# Reshaping a minibinder against an HTH HARE-type domain protein

Our target is a bacterial HTH HARE-type domain-containing protein, possibly just one domain of it. The site is largely helical: it offers aromatic side chains near the N-terminus, then a loop, then a surface that mixes nonpolar and charged groups.

Here is the target: MKPNELFLLYEKEVAEFKLELIRKLSGDADLPGKIRVKRTSNFSMMEVVLKAAGKPLHVTEIIAAVEKEFGVTLDRDSLSSAITKQVRKGKRFVRVAPNTFGLKQT

And here is our starting binder, 84 residues in three helices: SMIDEIDAIARQMFTIAANMSGSQAKSVARLLRKTLRMLRRLKRKVRSKDVKRMIRIVMKFLRGLLRYAERENRKYLAEQAANN

The two are predicted to dock like this:
């Protein structure tokens, strides 16, 4: 099934679900802590391109690879700040040179 | 709301999969697998039945996109082998 056909089925199911929520007169309860969609997706795309490269990449090469593979343009300053935080926490990524990052090995 | 954020994930995956070329399909499939794993972990953590149901709806859709990306990757690889 093609993506547009899948999306129509998804939209129908969500519409039915949201109508059911309205009938209950209940809103979606927010959880403590928030999902940051952009941040989660950015790390996932970066992990995919770094794994495909098989080597560390400079942040500009990561941005270019993500745009090439996914059609998504990442902001360098936001990405650099987010990666640096992950490296400081010892999670997902390692810095191997200035502005150059690889996947954290086990 | 969390329901809106989970819907935004689905819409981003749709845009990526709908616009991908055959050469991108391997990476898109990997991204979809990572996203499905994240949603599965999130579903275990949330307490709201309504949020869990929304996650299930999105995961069903993403599994469909994954199957599509996997087929497109196989087609691309077969084309590359035939051309070499």

Every structure and outcome we discuss is computed, and none is measured. Each round alters the running best, and we keep its changes only if the modelled interface improves.

## Round 1: Lys34His

We begin on the binder's second helix, where Lys34 lies against target Ser44, Glu47 and Val48, forming a salt bridge with the glutamate. With histidine, the modelled interface holds level, so we keep the starting design. His34 retains Ser44 and Glu47 but loses Val48 and the bridge, suggesting that neither is essential here.

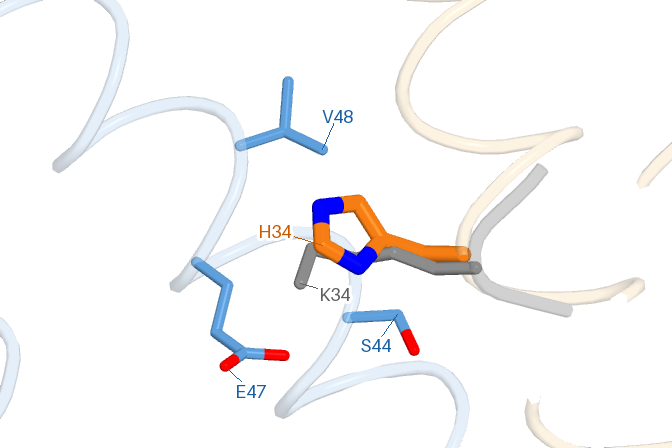
Lys34His beside target Ser44, Glu47 and Val48, with the old side chain gray, the new orange and target residues blue. Each close-up shows one of several predicted models, with close polar atoms joined by dashes; the description keeps to bonds found in a majority of the models.

## Round 2: Asp50Trp

On the binder's third helix, Asp50 touches target Phe17 and Leu21 and pairs with Lys24. Tryptophan leaves the prediction about the same. It trades the salt bridge for contact with target Glu20 and a hydrogen bond to Ser26, so gains and losses may cancel.

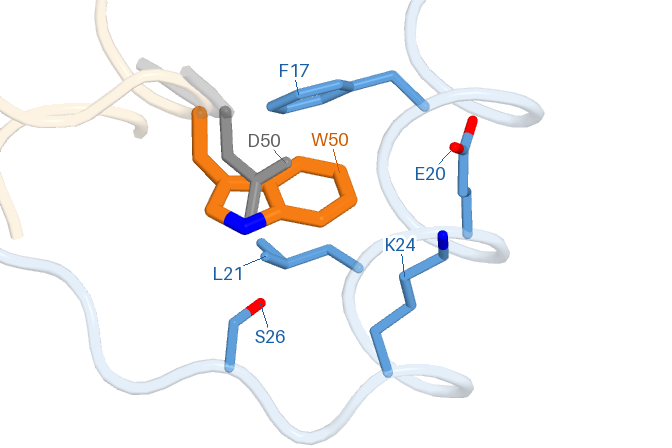
Asp50Trp with target Phe17, Glu20, Leu21, Lys24 and Ser26.

## Round 3: Val51Phe and Met54Ile

Along that helix, Val51 grazes target Ala29, while Met54 rests on target Val14 and Phe17. The modelled interface deteriorates. Phe51 reaches target Leu31, but Ile54 keeps only Phe17. Branched isoleucine may lack methionine's reach, though either change could be responsible.

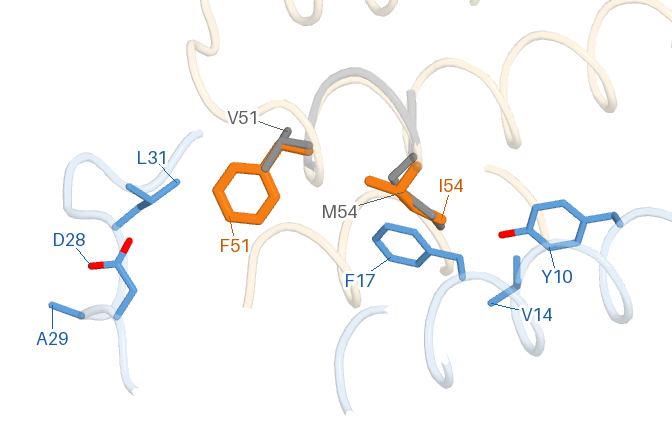
Val51Phe and Met54Ile with target Val14, Phe17, Ala29 and Leu31.

## Round 4: Arg11Ser and Ser48Val

Arg11, on the binder's first helix, leans on target Phe7 and forms a salt bridge with Glu11; binder Ser48, in a loop, has no lasting contact. By the model, binding is about as likely as before. Neither replacement engages the target, so this bridge also looks dispensable.

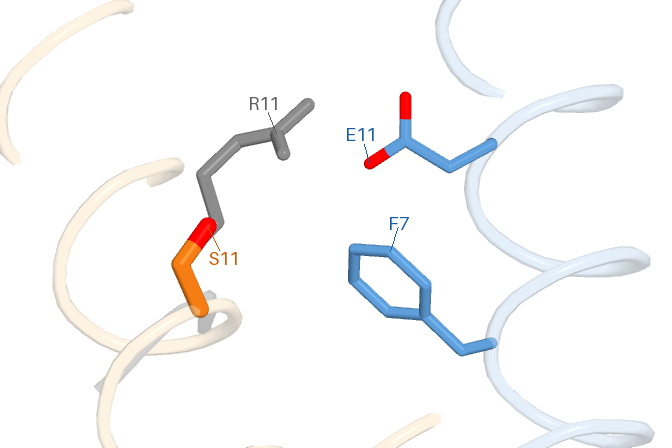
Arg11Ser beside target Phe7 and Glu11.

## Round 5: Ser23Asn

Ser23, on the binder's second helix, only brushes target Glu69. The prediction hardly moves. Asn23 finds no steady partner and binder Ser27 stops packing against Glu69, which suggests some tolerance at this edge.

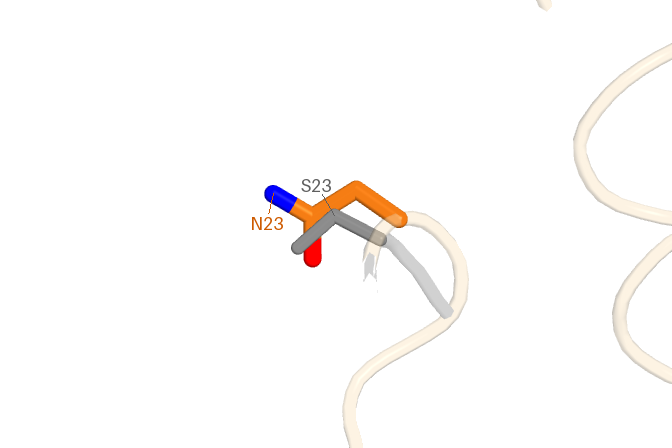
Ser23Asn, with no target residue near enough to draw.

## Round 6: Ser1Glu and Glu5Gln

At the binder's N-terminus, Ser1 touches target Asp28, and Glu5 lies against target Val37. This variant is less likely to bind, by the model, and its placement is too uncertain to read contacts from. Repulsion between Glu1 and Asp28 is conceivable, but we cannot separate it from the loss of Glu5's charge.

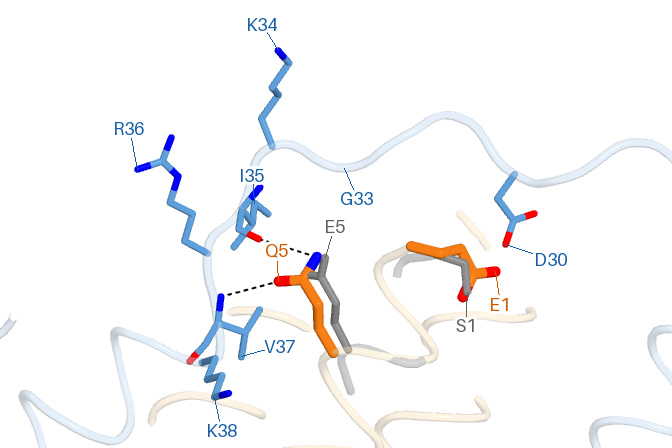
Ser1Glu and Glu5Gln near target Asp30, Ile35, Arg36 and Val37.

## Round 7: Phe14His and Lys34Val

Phe14, on the binder's first helix, covers target Pro3, Asn4 and Phe7; Lys34 meets target Ser44, Glu47 and Val48. The modelled interface improves, and this pair enters the running best.

His14 keeps Pro3 and Phe7 and hydrogen-bonds to Asn4, while Val34 keeps Ser44 and Glu47. Binder Arg37 takes over the salt bridge to Glu47, binder Glu5 gains a hydrogen bond to target Val37's backbone, and binder Arg71 loses its bond to target Met1's. A ring that both packs and hydrogen-bonds plausibly suits this patch, but the credit belongs to the pair.

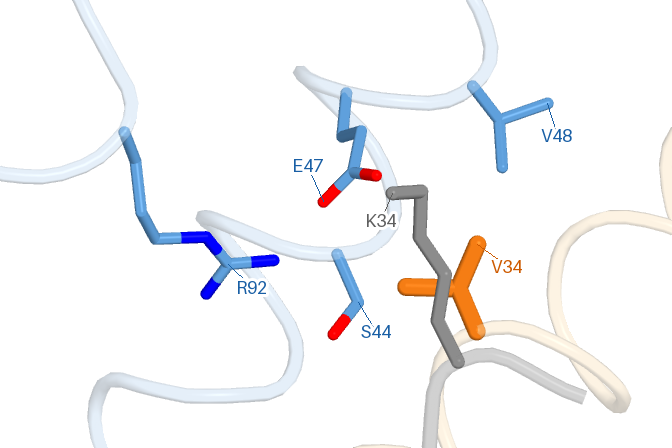
Lys34Val with target Ser44, Glu47, Val48 and Arg92.

## Round 8: Lys45Val

Lys45 ends the binder's second helix and has no regular target partner. With valine, the modelled interface deteriorates. Val45 has no partner either, so contacts don't explain this; valine's weaker preference for helices is one possibility.

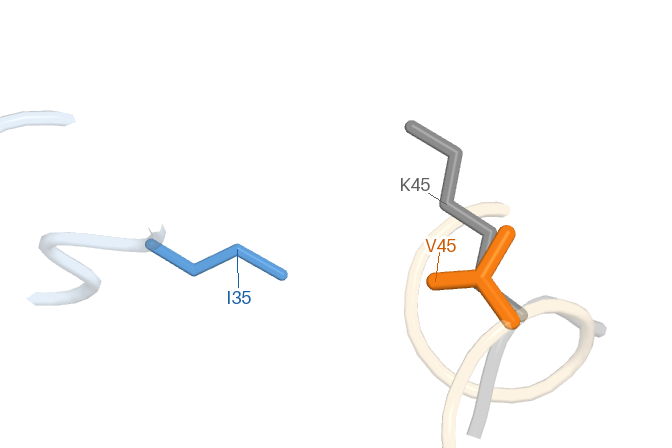
Lys45Val near target Ile35.

## Round 9: Ser27Phe and Val58Tyr

On the binder's second helix, Ser27 hydrogen-bonds to target Glu69 and touches Phe70; on its third, Val58 meets target Tyr10. Binding becomes far less likely, by the model, and no reliable arrangement emerges. Both changes put large rings in place of small side chains, so crowding at either is plausible.

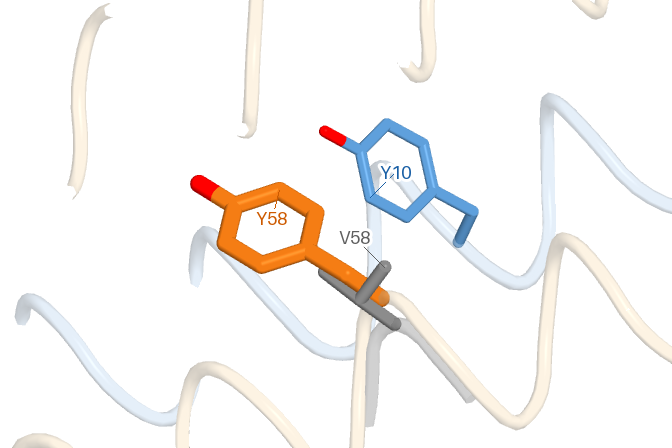
Val58Tyr beside target Tyr10.

## Round 10: Met38Glu

Met38, on the binder's second helix, rests against target Thr40. Glutamate improves the modelled interface, and we carry it forward. Glu38 still touches Thr40 and adds a salt bridge with target Arg92. That attraction apparently outweighs having the target's negative Glu47 nearby.

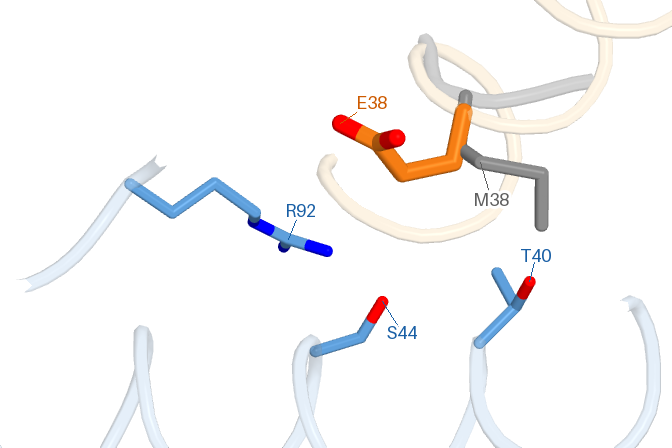
Met38Glu with target Thr40, Ser44 and Arg92.

## Round 11: Thr35Val

One turn back, binder Thr35 just grazes target Ser44. By the model, the variant is more likely to bind, and it becomes the running best. Val35 is equally marginal to the interface, but binder Ile9 now packs against target Thr40. Replacing a hydroxyl with a methyl may settle the binder's helices, helping indirectly.

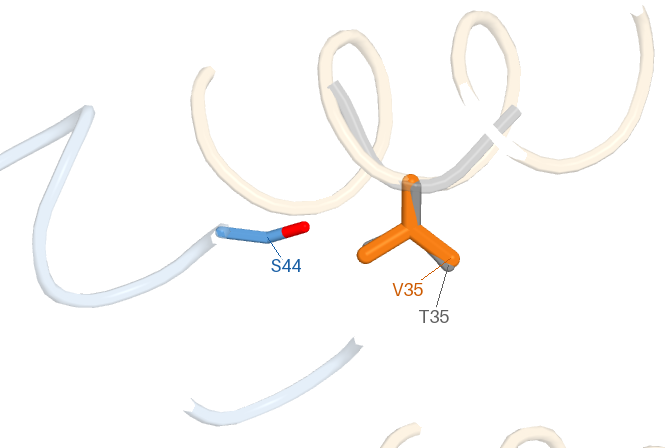
Thr35Val near target Ser44.

## Round 12: His14Asp and Val34Leu

Binder His14 touches target Pro3 and Phe7 and bonds to Asn4, while Val34 meets target Ser44 and Glu47. The modelled interface deteriorates sharply, leaving the binder's position uncertain. Aspartate puts a charge where a ring met nonpolar neighbours, which could be costly, though leucine's bulk may also contribute.

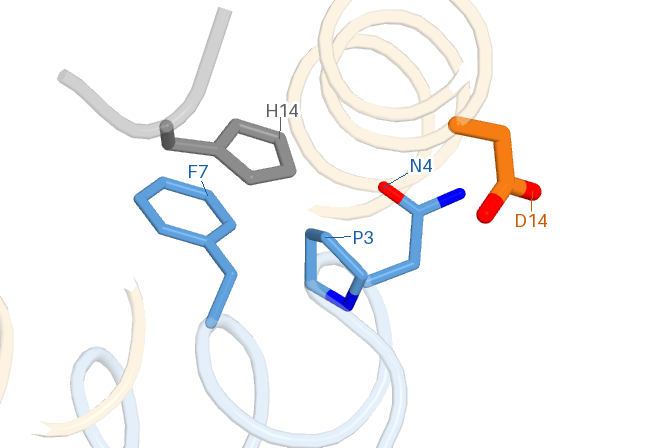
His14Asp laid onto the earlier design's pose, with target Pro3, Asn4 and Phe7.

## Round 13: Glu38Met and Met54Phe

Binder Glu38 contacts target Thr40 and Arg92, and Met54 contacts target Val14 and Phe17. This design is much less likely to bind, by the model. Phe54 keeps its partners, but Met38 has none, and the binder shifts: its Met2 and Glu5 release target Ile35 and Val37. Given round 10, losing glutamate is a reasonable suspect, although the new ring may matter too.

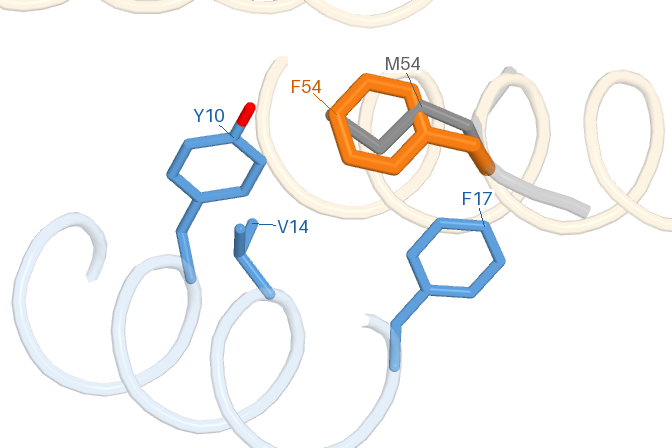
Met54Phe with target Tyr10, Val14 and Phe17, the old binder laid onto the new pose.

## Round 14: Ile3Asn

Early in the binder's first helix, Ile3 sits against target Phe17. We see a large deterioration in the modelled interface. Asn3 only skims target Phe17 and Leu21; binder Glu5 loses its hydrogen bond to Val37, while binder Leu42 picks up target Ile35. A polar amide is probably a poor substitute for hydrocarbon against that aromatic ring.

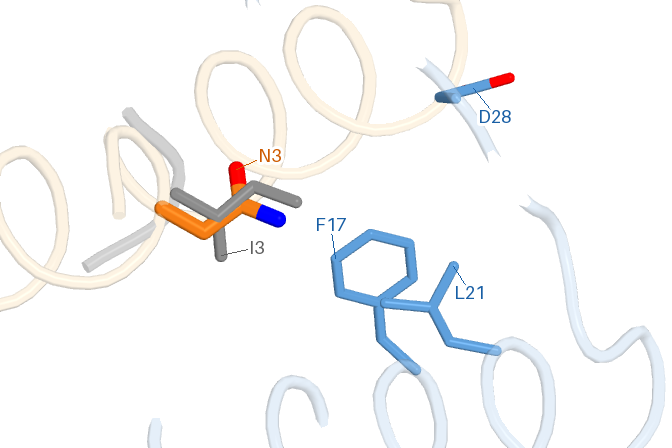
Ile3Asn with target Phe17, Leu21 and Asp28.

## Round 15: His14Phe and Glu38Met

Both changes restore starting residues, replacing His14 at target Pro3, Asn4 and Phe7, and Glu38 at target Thr40 and Arg92. The model makes binding far less likely.

Phe14 packs without the Asn4 hydrogen bond, and Met38 loses touch with the target. The binder again slides off target Ile35 and Val37, although its Arg71 regains the bond to target Met1. The lost polar contacts may help position it, but we cannot divide the blame.

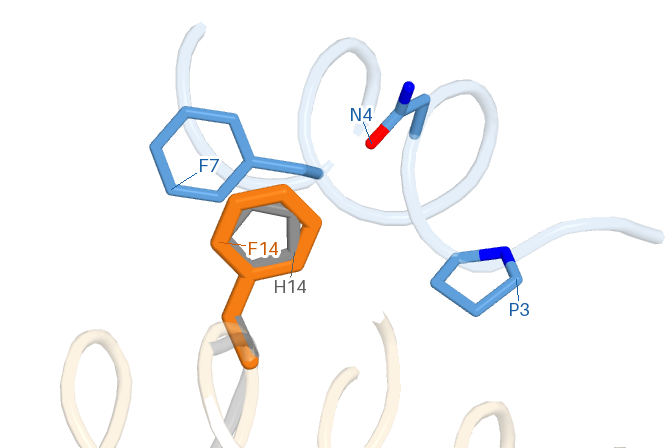
His14Phe with target Pro3, Asn4 and Phe7, the old binder laid onto the new pose.

## Round 16: Ala17Ile

Ala17, on the binder's first helix, scarcely reaches target Pro3. The modelled interface is no better or worse, so alanine stays. Ile17 does pack against Pro3, binder Asp4 pairs with target Lys18, and binder Leu65 meets target Leu6. Glu5's hydrogen bond to target Val37 disappears, perhaps offsetting those gains.

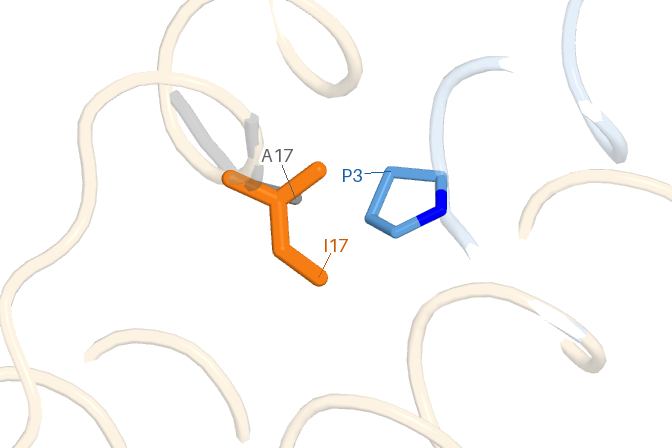
Ala17Ile beside target Pro3.

## Round 17: Gln12Val

From the same helix, Gln12 hydrogen-bonds to target Ser41. With valine, the modelled interface deteriorates greatly. Val12 hardly reaches Ser41, and binder Ile9 loses target Thr40. The likely reason is that valine has neither glutamine's length nor its hydrogen-bonding amide.

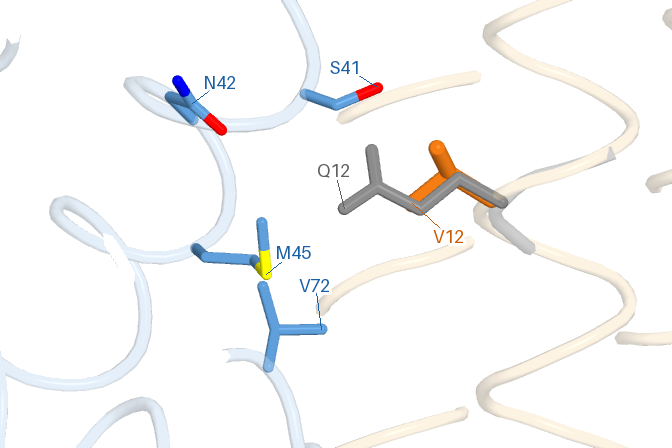
Gln12Val with target Ser41, Asn42, Met45 and Val72.

## Round 18: Arg30Lys and Glu38Leu

On the binder's second helix, Arg30 lies against target Val48, and Glu38 against target Thr40 and Arg92. By the model, this variant is far less likely to bind. Neither new residue holds a contact, and the binder shifts away from target Ile35 and Val37. Every variant that removes Glu38 shows this shift, suggesting an anchoring role, though each carries a second change.

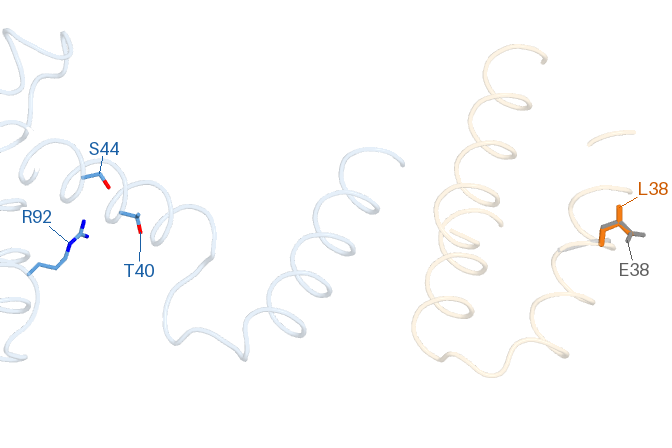
Glu38Leu with target Thr40, Ser44 and Arg92.

## The design with Phe14His, Lys34Val, Thr35Val and Met38Glu

Our overall best comes from round 11. Its interface is confidently predicted, and by the model it is far more likely to bind than the starting design.

Here is its sequence: SMIDEIDAIARQMHTIAANMSGSQAKSVARLLRVVLRELRRLKRKVRSKDVKRMIRIVMKFLRGLLRYAERENRKYLAEQAANN

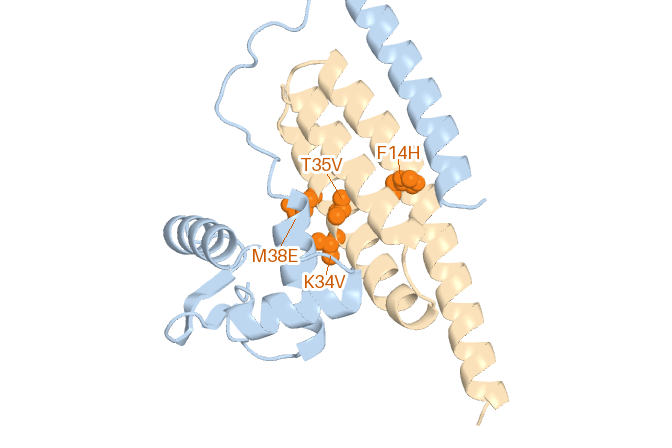
The final complex, with the target pale blue, the binder pale orange and side chains that differ from the start as orange spheres.

## What this target wants from a binder

So what do the predictions favor? On the binder's first helix, they favor nonpolar Ile3 against target Phe17 and a long hydrogen-bonding side chain, Gln12, at target Ser41. On the second, they favor acidic Glu38 facing target Arg92, and valine over threonine at position 35. His14, a polar ring at target Asn4, and compact Val34 are favored as a pair.

Around these lies broad nonpolar packing: binder Met54, Ile57, Val58 and Phe61 cover the face bearing target Phe7, Tyr10 and Phe17, while binder Ile16, Val28 and Leu31 gather at target Phe70. None is changed alone, so their individual importance remains an inference.

The predictions argue against making binder position 3 polar, putting a short nonpolar residue at 12 or valine at 45, and giving up the acid at 38. Paired changes add more tentative warnings against large rings at 27 and 58, aspartate at 14 with leucine at 34, phenylalanine at 51 with isoleucine at 54, and rearranged N-terminal charges. Extra bulk at 17 or 50 brings no predicted gain: this target appears to reward chemistry matched to each patch more than added contact.